The target is a nucleotide-binding universal stress protein of the UspA family, from Bacillaceae.

Target sequence: MIVVPIDGSNHSLNALEYAVKAAESFREKILLVNVQQVKDRNFYIDSPKMKPSDKVLEKEGETALQKAVDFLESKVEYDTKIRIGVPSIEIANEARDQNASAIIMGSRGNGPVVSQILGSVSYGVLHLSSCPVTIVPGRE

Starting minibinder sequence: SSLAEEYRPYILAALKNIKDPEVREDVKEFKEQMEALAKKGDKEKFKKYFKIFKDFVEEWKKSQ

Computed backbone of the complex, before any changes:
């Protein structure tokens, strides 16, 4: 099984495009993983911060995965998973739980691709992973 | 307690010294994630992730 983290960005979708080729070549299924961070949110100015419910986070995760699901259609066998927590930790834990053969991910999430520097999530995954990690650079 | 005492000055210094907008955004993402772990009281994950954050900043410094 190949784990592909998806945050809804074009960088994660570019990584997924490469992962489809890898999954076809190795005859493996893809696991799309979205991680929802628990952040306090202000719904109104001057209100106390509120934590979203697990149901809200799961719906946001489904939304973030939608473009990836649409891209895959029936090209490759796949599953989806939404985790709640710190993205790099949850991605590495999911890959370990699944005994994944690889993680394939973008170098960054949302942001300009100027210097090919790793973002916080990809940097964390490289340090935490027990399986091979492929970093797919952004397109220029 | 002692991790929080180390964390706050470290994060403030990183945000003060790093001028690259992309790297500053990465530091802010680390900050948000560290603070979420602290709020949960997950000391073990906080320690682990703080070490990763320090390594990220130190590698950036070496590349300057």
């Amino acid at each position: 099984m190949i784990v592909v983290p998806i945050d809804g960005s074009n960088h994660s979708l570019n990584a997924l495009e490469y992962a489809v080729k890898a999954a076809e070549s190795f005859r493996e299924k893809i696991l799309l993983v979205n991680v929802q961070q628990v952040k306090d949110r202000n719904f109104y100015i001057d209100s106390p911060k509120m934590k979203p419910s697990d149901k809200v986070l799961e719906k946001e995760g489904e939304t973030a995965l939608q473009k990836a699901v649409d891209f895959l259609e029936s090209k490759v066998e796949y599953d989806t998973k939404i985790r709640i927590g710190v993205p790099s930790i949850e991605i590495a834990n999911e890959a370990r739980d699944q005994n994944a053969s690889a993680i394939i991910m973008g170098s960054r999430g949302n942001g300009p691709v100027v210097s090919q520097i790793l973002g916080s999530v990809s940097y964390g995954v490289l340090h935490l992973s027990s399986c091979p990690v492929t970093i797919v650079p952004g397109r220029e | 307690s002692s991790l929080a005492e180390e964390y706050r000055p470290y994060i403030l210094a990183a945000l003060k010294n790093i001028k690259d907008p992309e790297v500053r955004e990465d530091v802010k993402e680390f900050k948000e994630q560290m603070e979420a772990l602290a709020k949960k009281g997950d000391k073990e994950k906080f320690k682990k992730y703080f070490k990763i954050f320090k390594d990220f900043v130190e590698e950036w410094k070496k590349s300057q």

All structures and effects on binding described here are predicted by computation; none has been measured.

## Design 1: Glu22→Tyr

The mutation Glu22→Tyr, in the binder's second helix, scores about level with the starting sequence. The glutamate only grazes a target loop at Arg108, Pro112, Val113 and Val114, whereas the tyrosine rests against Gly111 and Pro112 of that loop. The closer contact brings no evident advantage, and the starting sequence remains the parent sequence, on which the next mutation is made.

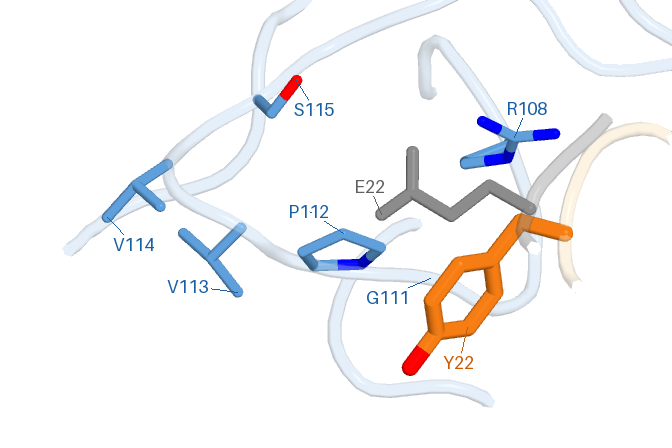
Glu22→Tyr, with the old side chain in gray, the new one in orange, and target residues including Arg108, Gly111 and Pro112 in blue. Each close-up shows one of several predicted models, with close polar atoms joined by dashes; a bond that most other predictions lack is treated as absent in the text.

## Design 2: Phe56→Leu

In the third helix, Phe56→Leu is predicted to impair binding. The binder's Phe56 lies against target Tyr123 and also hydrogen-bonds to it through the main chain. With leucine, the binder cannot be placed reliably on the target. A smaller, nonaromatic side chain may be a poor substitute for contact between rings, and phenylalanine is kept.

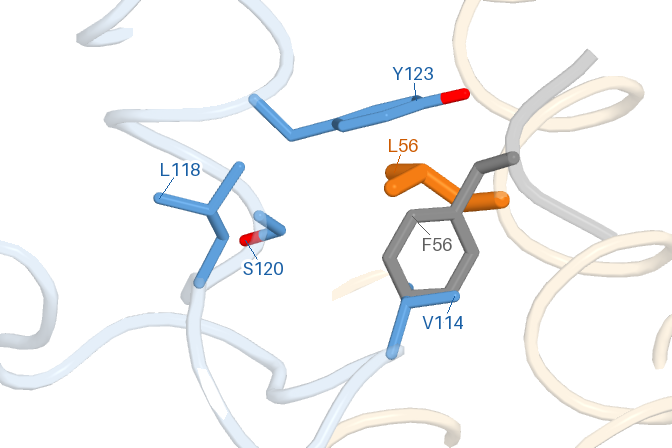
Phe56→Leu, shown with target residues Val114, Leu118, Ser120 and Tyr123.

## Design 3: Phe56→Tyr

Phe56→Tyr leaves predicted binding essentially unchanged. Tyrosine preserves both the packing and the main-chain hydrogen bond with target Tyr123, which suggests that the ring matters and the added hydroxyl is merely tolerated. Elsewhere, the salt bridge from binder Lys39 to target Asp40 is lost. The mutation is not adopted.

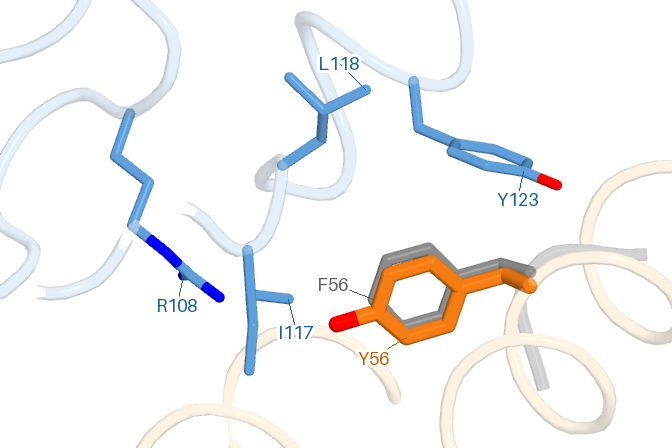
Phe56→Tyr, with Arg108, Ile117, Leu118 and Tyr123 of the target.

## Design 4: Glu22→Asp/Phe30→Leu

The double mutation Glu22→Asp/Phe30→Leu, in the second helix, scores below the parent sequence and is discarded. Before the change, binder Glu22 skims the target loop around Pro112, and binder Phe30 leans on target Ser120. Afterward there is no dependable model of the complex. Both side chains become smaller, and their effects cannot be separated.

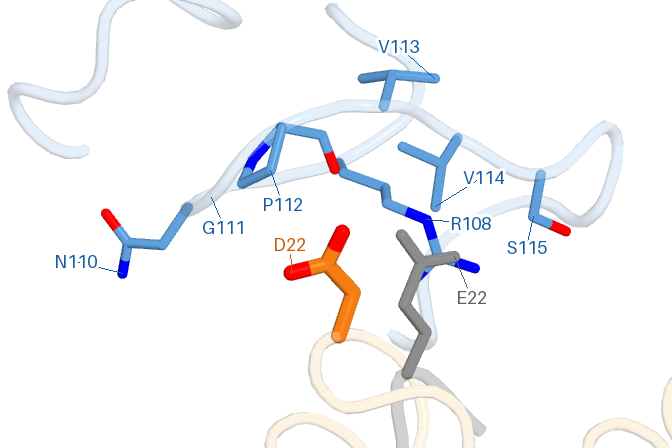
Glu22→Asp beside the target loop that includes Arg108, Pro112, Val113 and Val114.

## Design 5: Tyr49→Met

With Tyr49→Met in the third helix, the design is expected to be a stronger binder. Tyrosine packs against target Val86; methionine keeps that contact and also reaches target Ile89. Its flexible, nonpolar chain probably conforms to these aliphatic side chains better than a rigid ring with a polar tip. This design becomes the parent sequence.

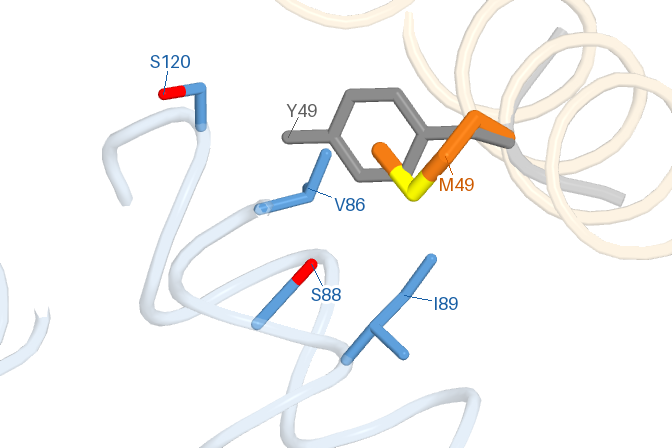
Tyr49→Met, shown with target residues Val86, Ser88, Ile89 and Ser120.

## Design 6: Gln33→Asp

Gln33→Asp, in the second helix, is predicted to improve binding greatly. Like the glutamine, aspartate sits against target Val86, but it adds a hydrogen bond to target Gln37. The shorter side chain plausibly holds its carboxylate, a good acceptor, at a suitable distance with little flexibility to lose. The gain comes despite loss of the salt bridge between binder Lys39 and target Asp40, and Asp33 is carried forward.

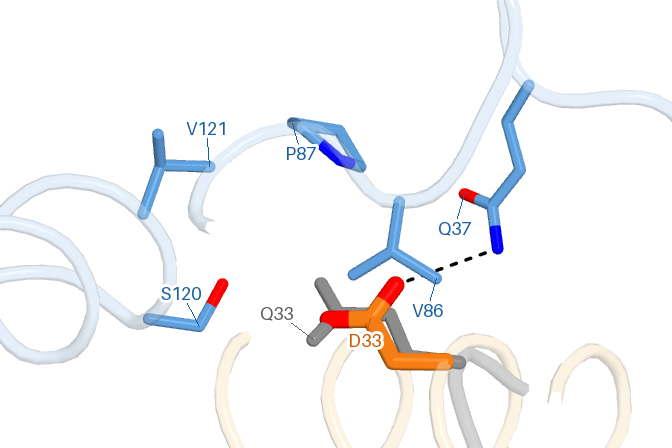
Gln33→Asp, with target residues including Gln37, Val86 and Pro87.

## Design 7: Phe56→Gln

The Phe56→Gln design scores far below the parent sequence. Glutamine still touches target Tyr123, but the hydrogen bond to that residue gives way to bonds with the target backbone at Leu118 and Gly119. Meanwhile, binder Asp26 loses contact with target Gly119, and binder Glu29 and Phe30 both disengage from target Ser120. The new polar bonds appear to come at the expense of the second helix's fit, and the mutation is dropped.

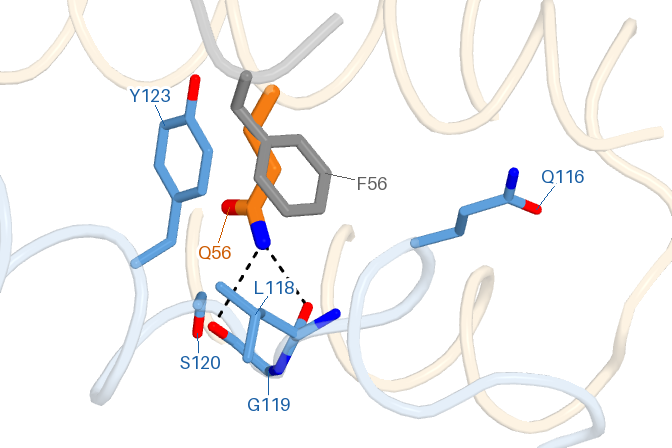
Phe56→Gln, shown with Leu118, Gly119, Ser120 and Tyr123 of the target.

## Design 8: Ala36→Gly

Ala36→Gly, in the second helix, is expected to give a weaker binder. Neither residue makes lasting contact with the target, although binder Leu37 loses its packing against target Ile89 while binder Met49 regains a contact with target Val86 that had lapsed in the parent sequence. These shifts do not clearly explain the result; glycine's low helix propensity may contribute. Alanine stays.

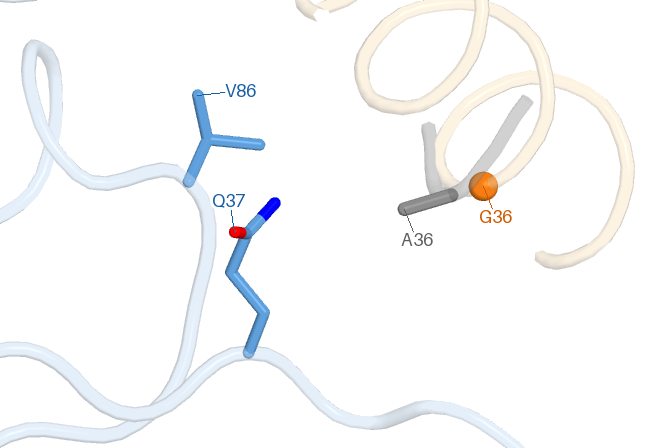
Ala36→Gly, with target residues Gln37 and Val86.

## Design 9: Leu37→Thr

At the next position, Leu37→Thr is predicted to impair binding severely. In the parent sequence, leucine covers target Val86 and Ile89; the threonine variant has no trustworthy bound arrangement. Threonine is shorter, more polar and branched at the β-carbon, so it may both leave this hydrophobic patch uncovered and destabilize the helix. Leucine is retained.

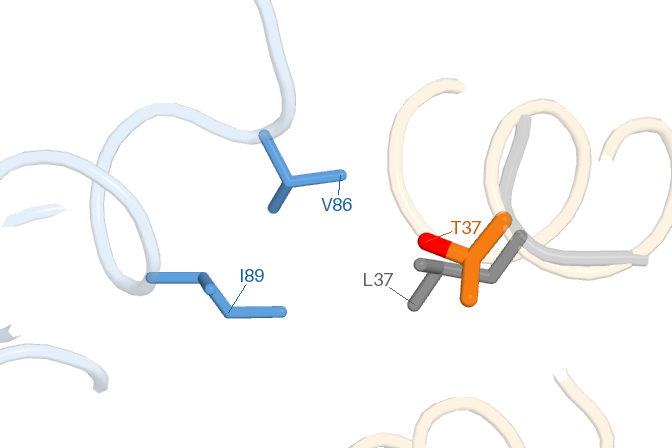
Leu37→Thr, with the variant superimposed on the pose of the parent sequence, beside target Val86 and Ile89.

## Design 10: Phe56→Ile

Phe56→Ile is expected to make a much weaker binder and is not kept. Whereas phenylalanine packs and hydrogen-bonds with target Tyr123, the isoleucine complex is too uncertain for contacts to be assigned. Taken with the leucine result, this suggests that hydrophobicity alone is insufficient at binder position 56. Branching close to the helical backbone may add a further penalty.

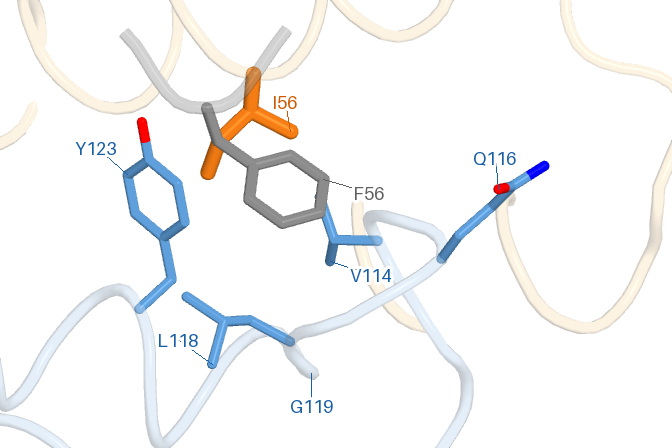
Phe56→Ile, with target residues including Leu118, Gly119 and Tyr123.

## Design 11: Ala36→Tyr/Lys48→Ile

Ala36→Tyr/Lys48→Ile, which alters the second and third helices together, scores above the parent sequence. Where alanine had no stable partner, Tyr36 spreads over target Val38, Gly85 and Val86. Ile48 only brushes target Leu128, against which the lysine had packed.

Elsewhere, binder Glu22 gains a hydrogen bond to target Ser115, and binder Met49 and Ile52 pick up packing with target Val86 and Gly124, respectively, while binder Leu37 parts from target Ile89. The new ring is a plausible source of the gain, since glycine leaves backbone accessible to a flat side chain, but neither mutation is tested alone. Both enter the parent sequence.

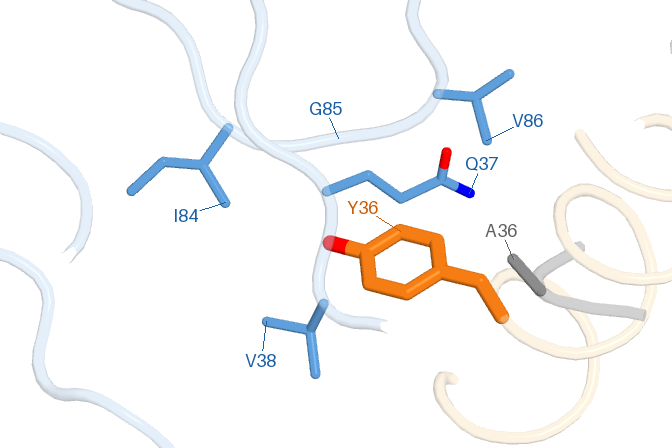
Ala36→Tyr, shown with target residues including Val38, Gly85 and Val86.

## Design 12: Leu3→Glu/Asp55→Ser

The pair Leu3→Glu/Asp55→Ser has no appreciable predicted effect. Binder position 3, in the first helix, makes no persistent target contact with either side chain. In the third helix, serine gives up the hydrogen bond that Asp55 makes to target His127, but keeps the main-chain bond to target Tyr123 and packs against it. Binder Ile52 also loses touch with target Gly124. The parent sequence is unchanged.

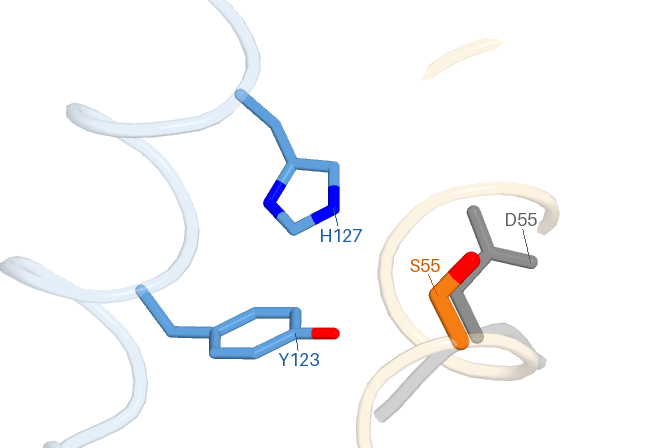
Asp55→Ser, with Tyr123 and His127 of the target.

## Design 13: Phe56→Tyr

Repeated in the current parent sequence, Phe56→Tyr scores about the same as phenylalanine. The interactions with target Tyr123 again survive. Binder Glu29 gains a salt bridge to target Arg108, while binder Glu22 loses its hydrogen bond to target Ser115. The two rings thus seem interchangeable in both backgrounds, and Phe56 remains.

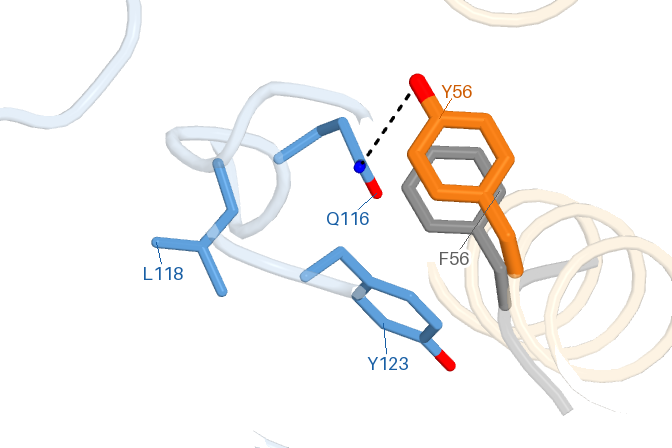
Phe56→Tyr, shown with target residues Gln116, Leu118 and Tyr123.

## Design 14: Tyr36→Asn/Phe56→Val

Tyr36→Asn/Phe56→Val is predicted to impair binding sharply and is set aside. It removes both the ring that covers target Val38, Gly85 and Val86 and the ring that meets target Tyr123, and no reliable binding mode emerges. The outcome agrees with the other aliphatic replacements of binder Phe56, but the share due to each mutation is unknown.

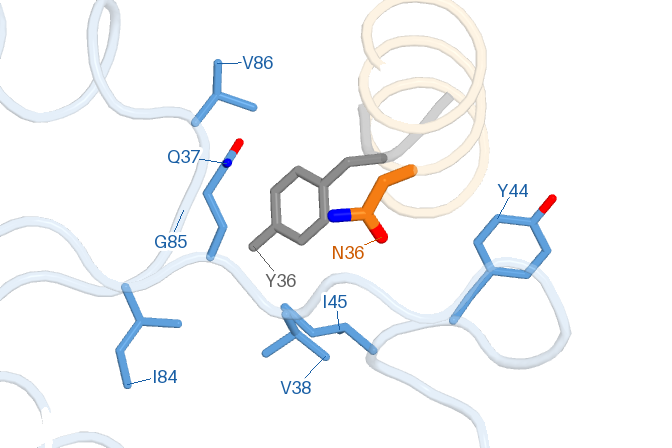
Tyr36→Asn, with target residues including Gln37, Val38, Gly85 and Val86.

## Design 15: Tyr36→Trp

The single mutation Tyr36→Trp scores below the parent sequence. Tryptophan still lies on target Gly85 and Val86 but lacks tyrosine's contact with target Val38. The bulkier indole may be unable to settle across the whole patch, which would make shape more important here than aromatic area. Tyrosine is kept.

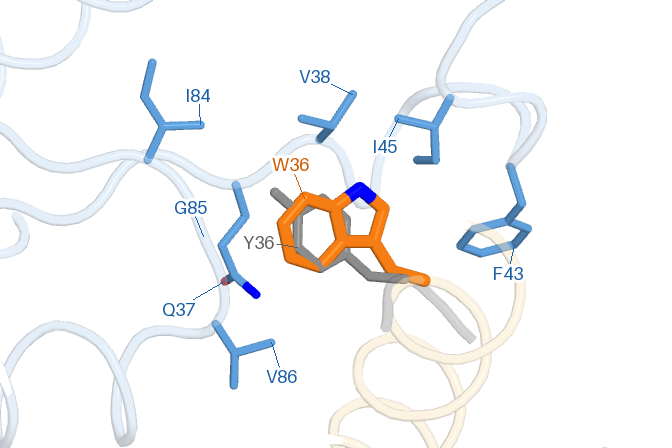
Tyr36→Trp, shown with target residues including Val38, Phe43, Gly85 and Val86.

## Design 16: Glu35→Phe

Glu35→Phe, in the second helix, is predicted to be roughly neutral. The glutamate sits near the like charge of target Asp40, whereas phenylalanine packs against target Asp40 and Phe43. However, binder Glu32 loses its salt bridge with target Lys39 and instead lies against target Asp40, hydrogen-bonding to its backbone close to its negative charge. One repulsion seems to be traded for another, and the mutation is not adopted.

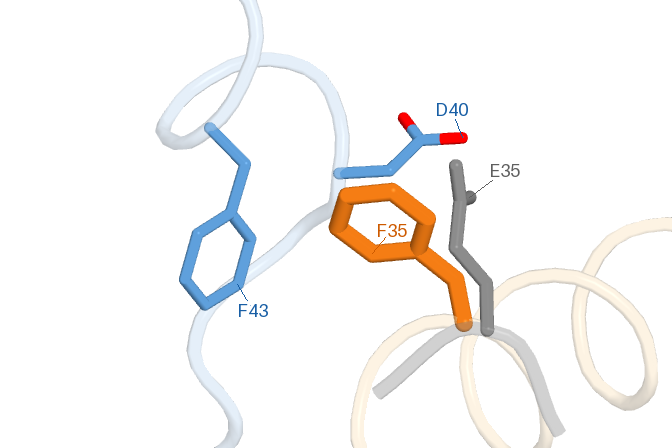
Glu35→Phe, with Asp40 and Phe43 of the target.

## Design 17: Phe56→Arg

With Phe56→Arg, the design is expected to be a weaker binder. Arginine maintains the packing and main-chain hydrogen bond with target Tyr123 and adds a bond to the backbone of target Leu118, while binder Ile48 closes onto target Leu128. The contacts therefore do not account for the decline. The cost of partly burying a flexible, charged side chain in place of a ring is one possibility. Phenylalanine stays.

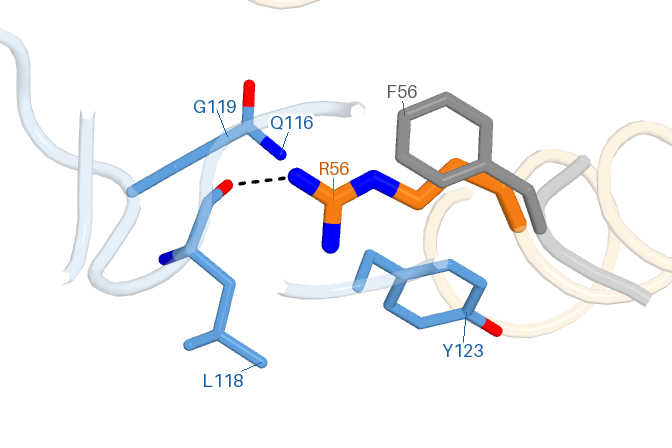
Phe56→Arg, shown with target residues Gln116, Leu118, Gly119 and Tyr123.

## Design 18: Asp55→Asn

Asp55→Asn scores on a par with the parent sequence and is not carried forward. Like serine, asparagine packs against target Tyr123 and preserves the main-chain bond to it, but forms no hydrogen bond to target His127. The bond from binder Glu22 to target Ser115 also disappears. Neither lost bond, nor the charge at binder position 55, appears essential.

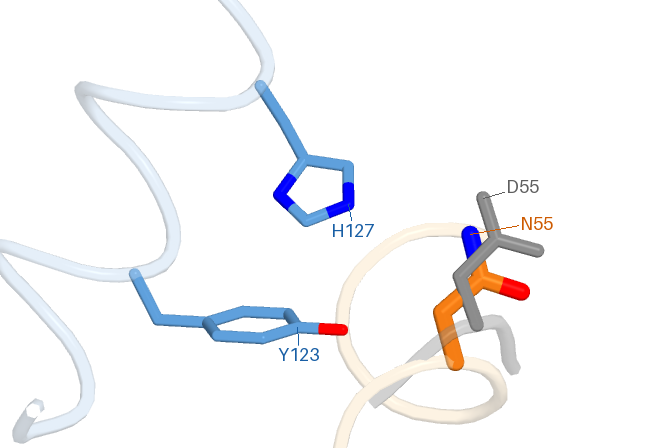
Asp55→Asn, beside target Tyr123 and His127.

## What the predictions favor

The best sequence overall is design 11, which carries Gln33→Asp/Ala36→Tyr/Lys48→Ile/Tyr49→Met. It is expected to be a far stronger binder than the starting sequence, and its interface is modelled with confidence.

Final sequence: SSLAEEYRPYILAALKNIKDPEVREDVKEFKEDMEYLAKKGDKEKFKIMFKIFKDFVEEWKKSQ

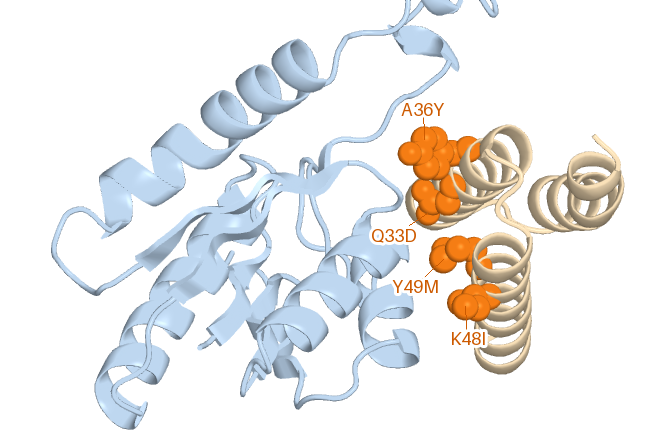
The final complex, with the target in pale blue, the binder in pale orange, and side chains that differ from the start as orange spheres.

The binder's second and third helices carry the interface. Around target Val86 and Ile89, the predictions favor nonpolar side chains with sufficient reach: leucine at binder position 37 and methionine at 49. Beside them, they strongly favor aspartate over glutamine at 33, as a short hydrogen-bond acceptor for target Gln37. Tyrosine at 36 covers target Val38, Gly85 and Val86 and is preferred to tryptophan, although its advantage over alanine is seen only together with binder Ile48.

Around target Tyr123, the predictions favor phenylalanine or tyrosine at binder position 56, with binder Ile52 and Glu59 contacting the same target helix. Binder Asp26, Glu29 and Glu32 supply polar links to target Arg108, Ser120 and Lys39, respectively, though these positions are untested by mutation. Binder positions 22, 35 and 55 tolerate some substitution without predicted gain.

The changes to avoid in the binder, according to the predictions, are aliphatic, amide or positively charged side chains at 56, threonine at 37, and glycine or tryptophan at 36. Added contacts are not enough in themselves: the favored designs extend the fit around target Val86 while keeping an aromatic ring against target Tyr123.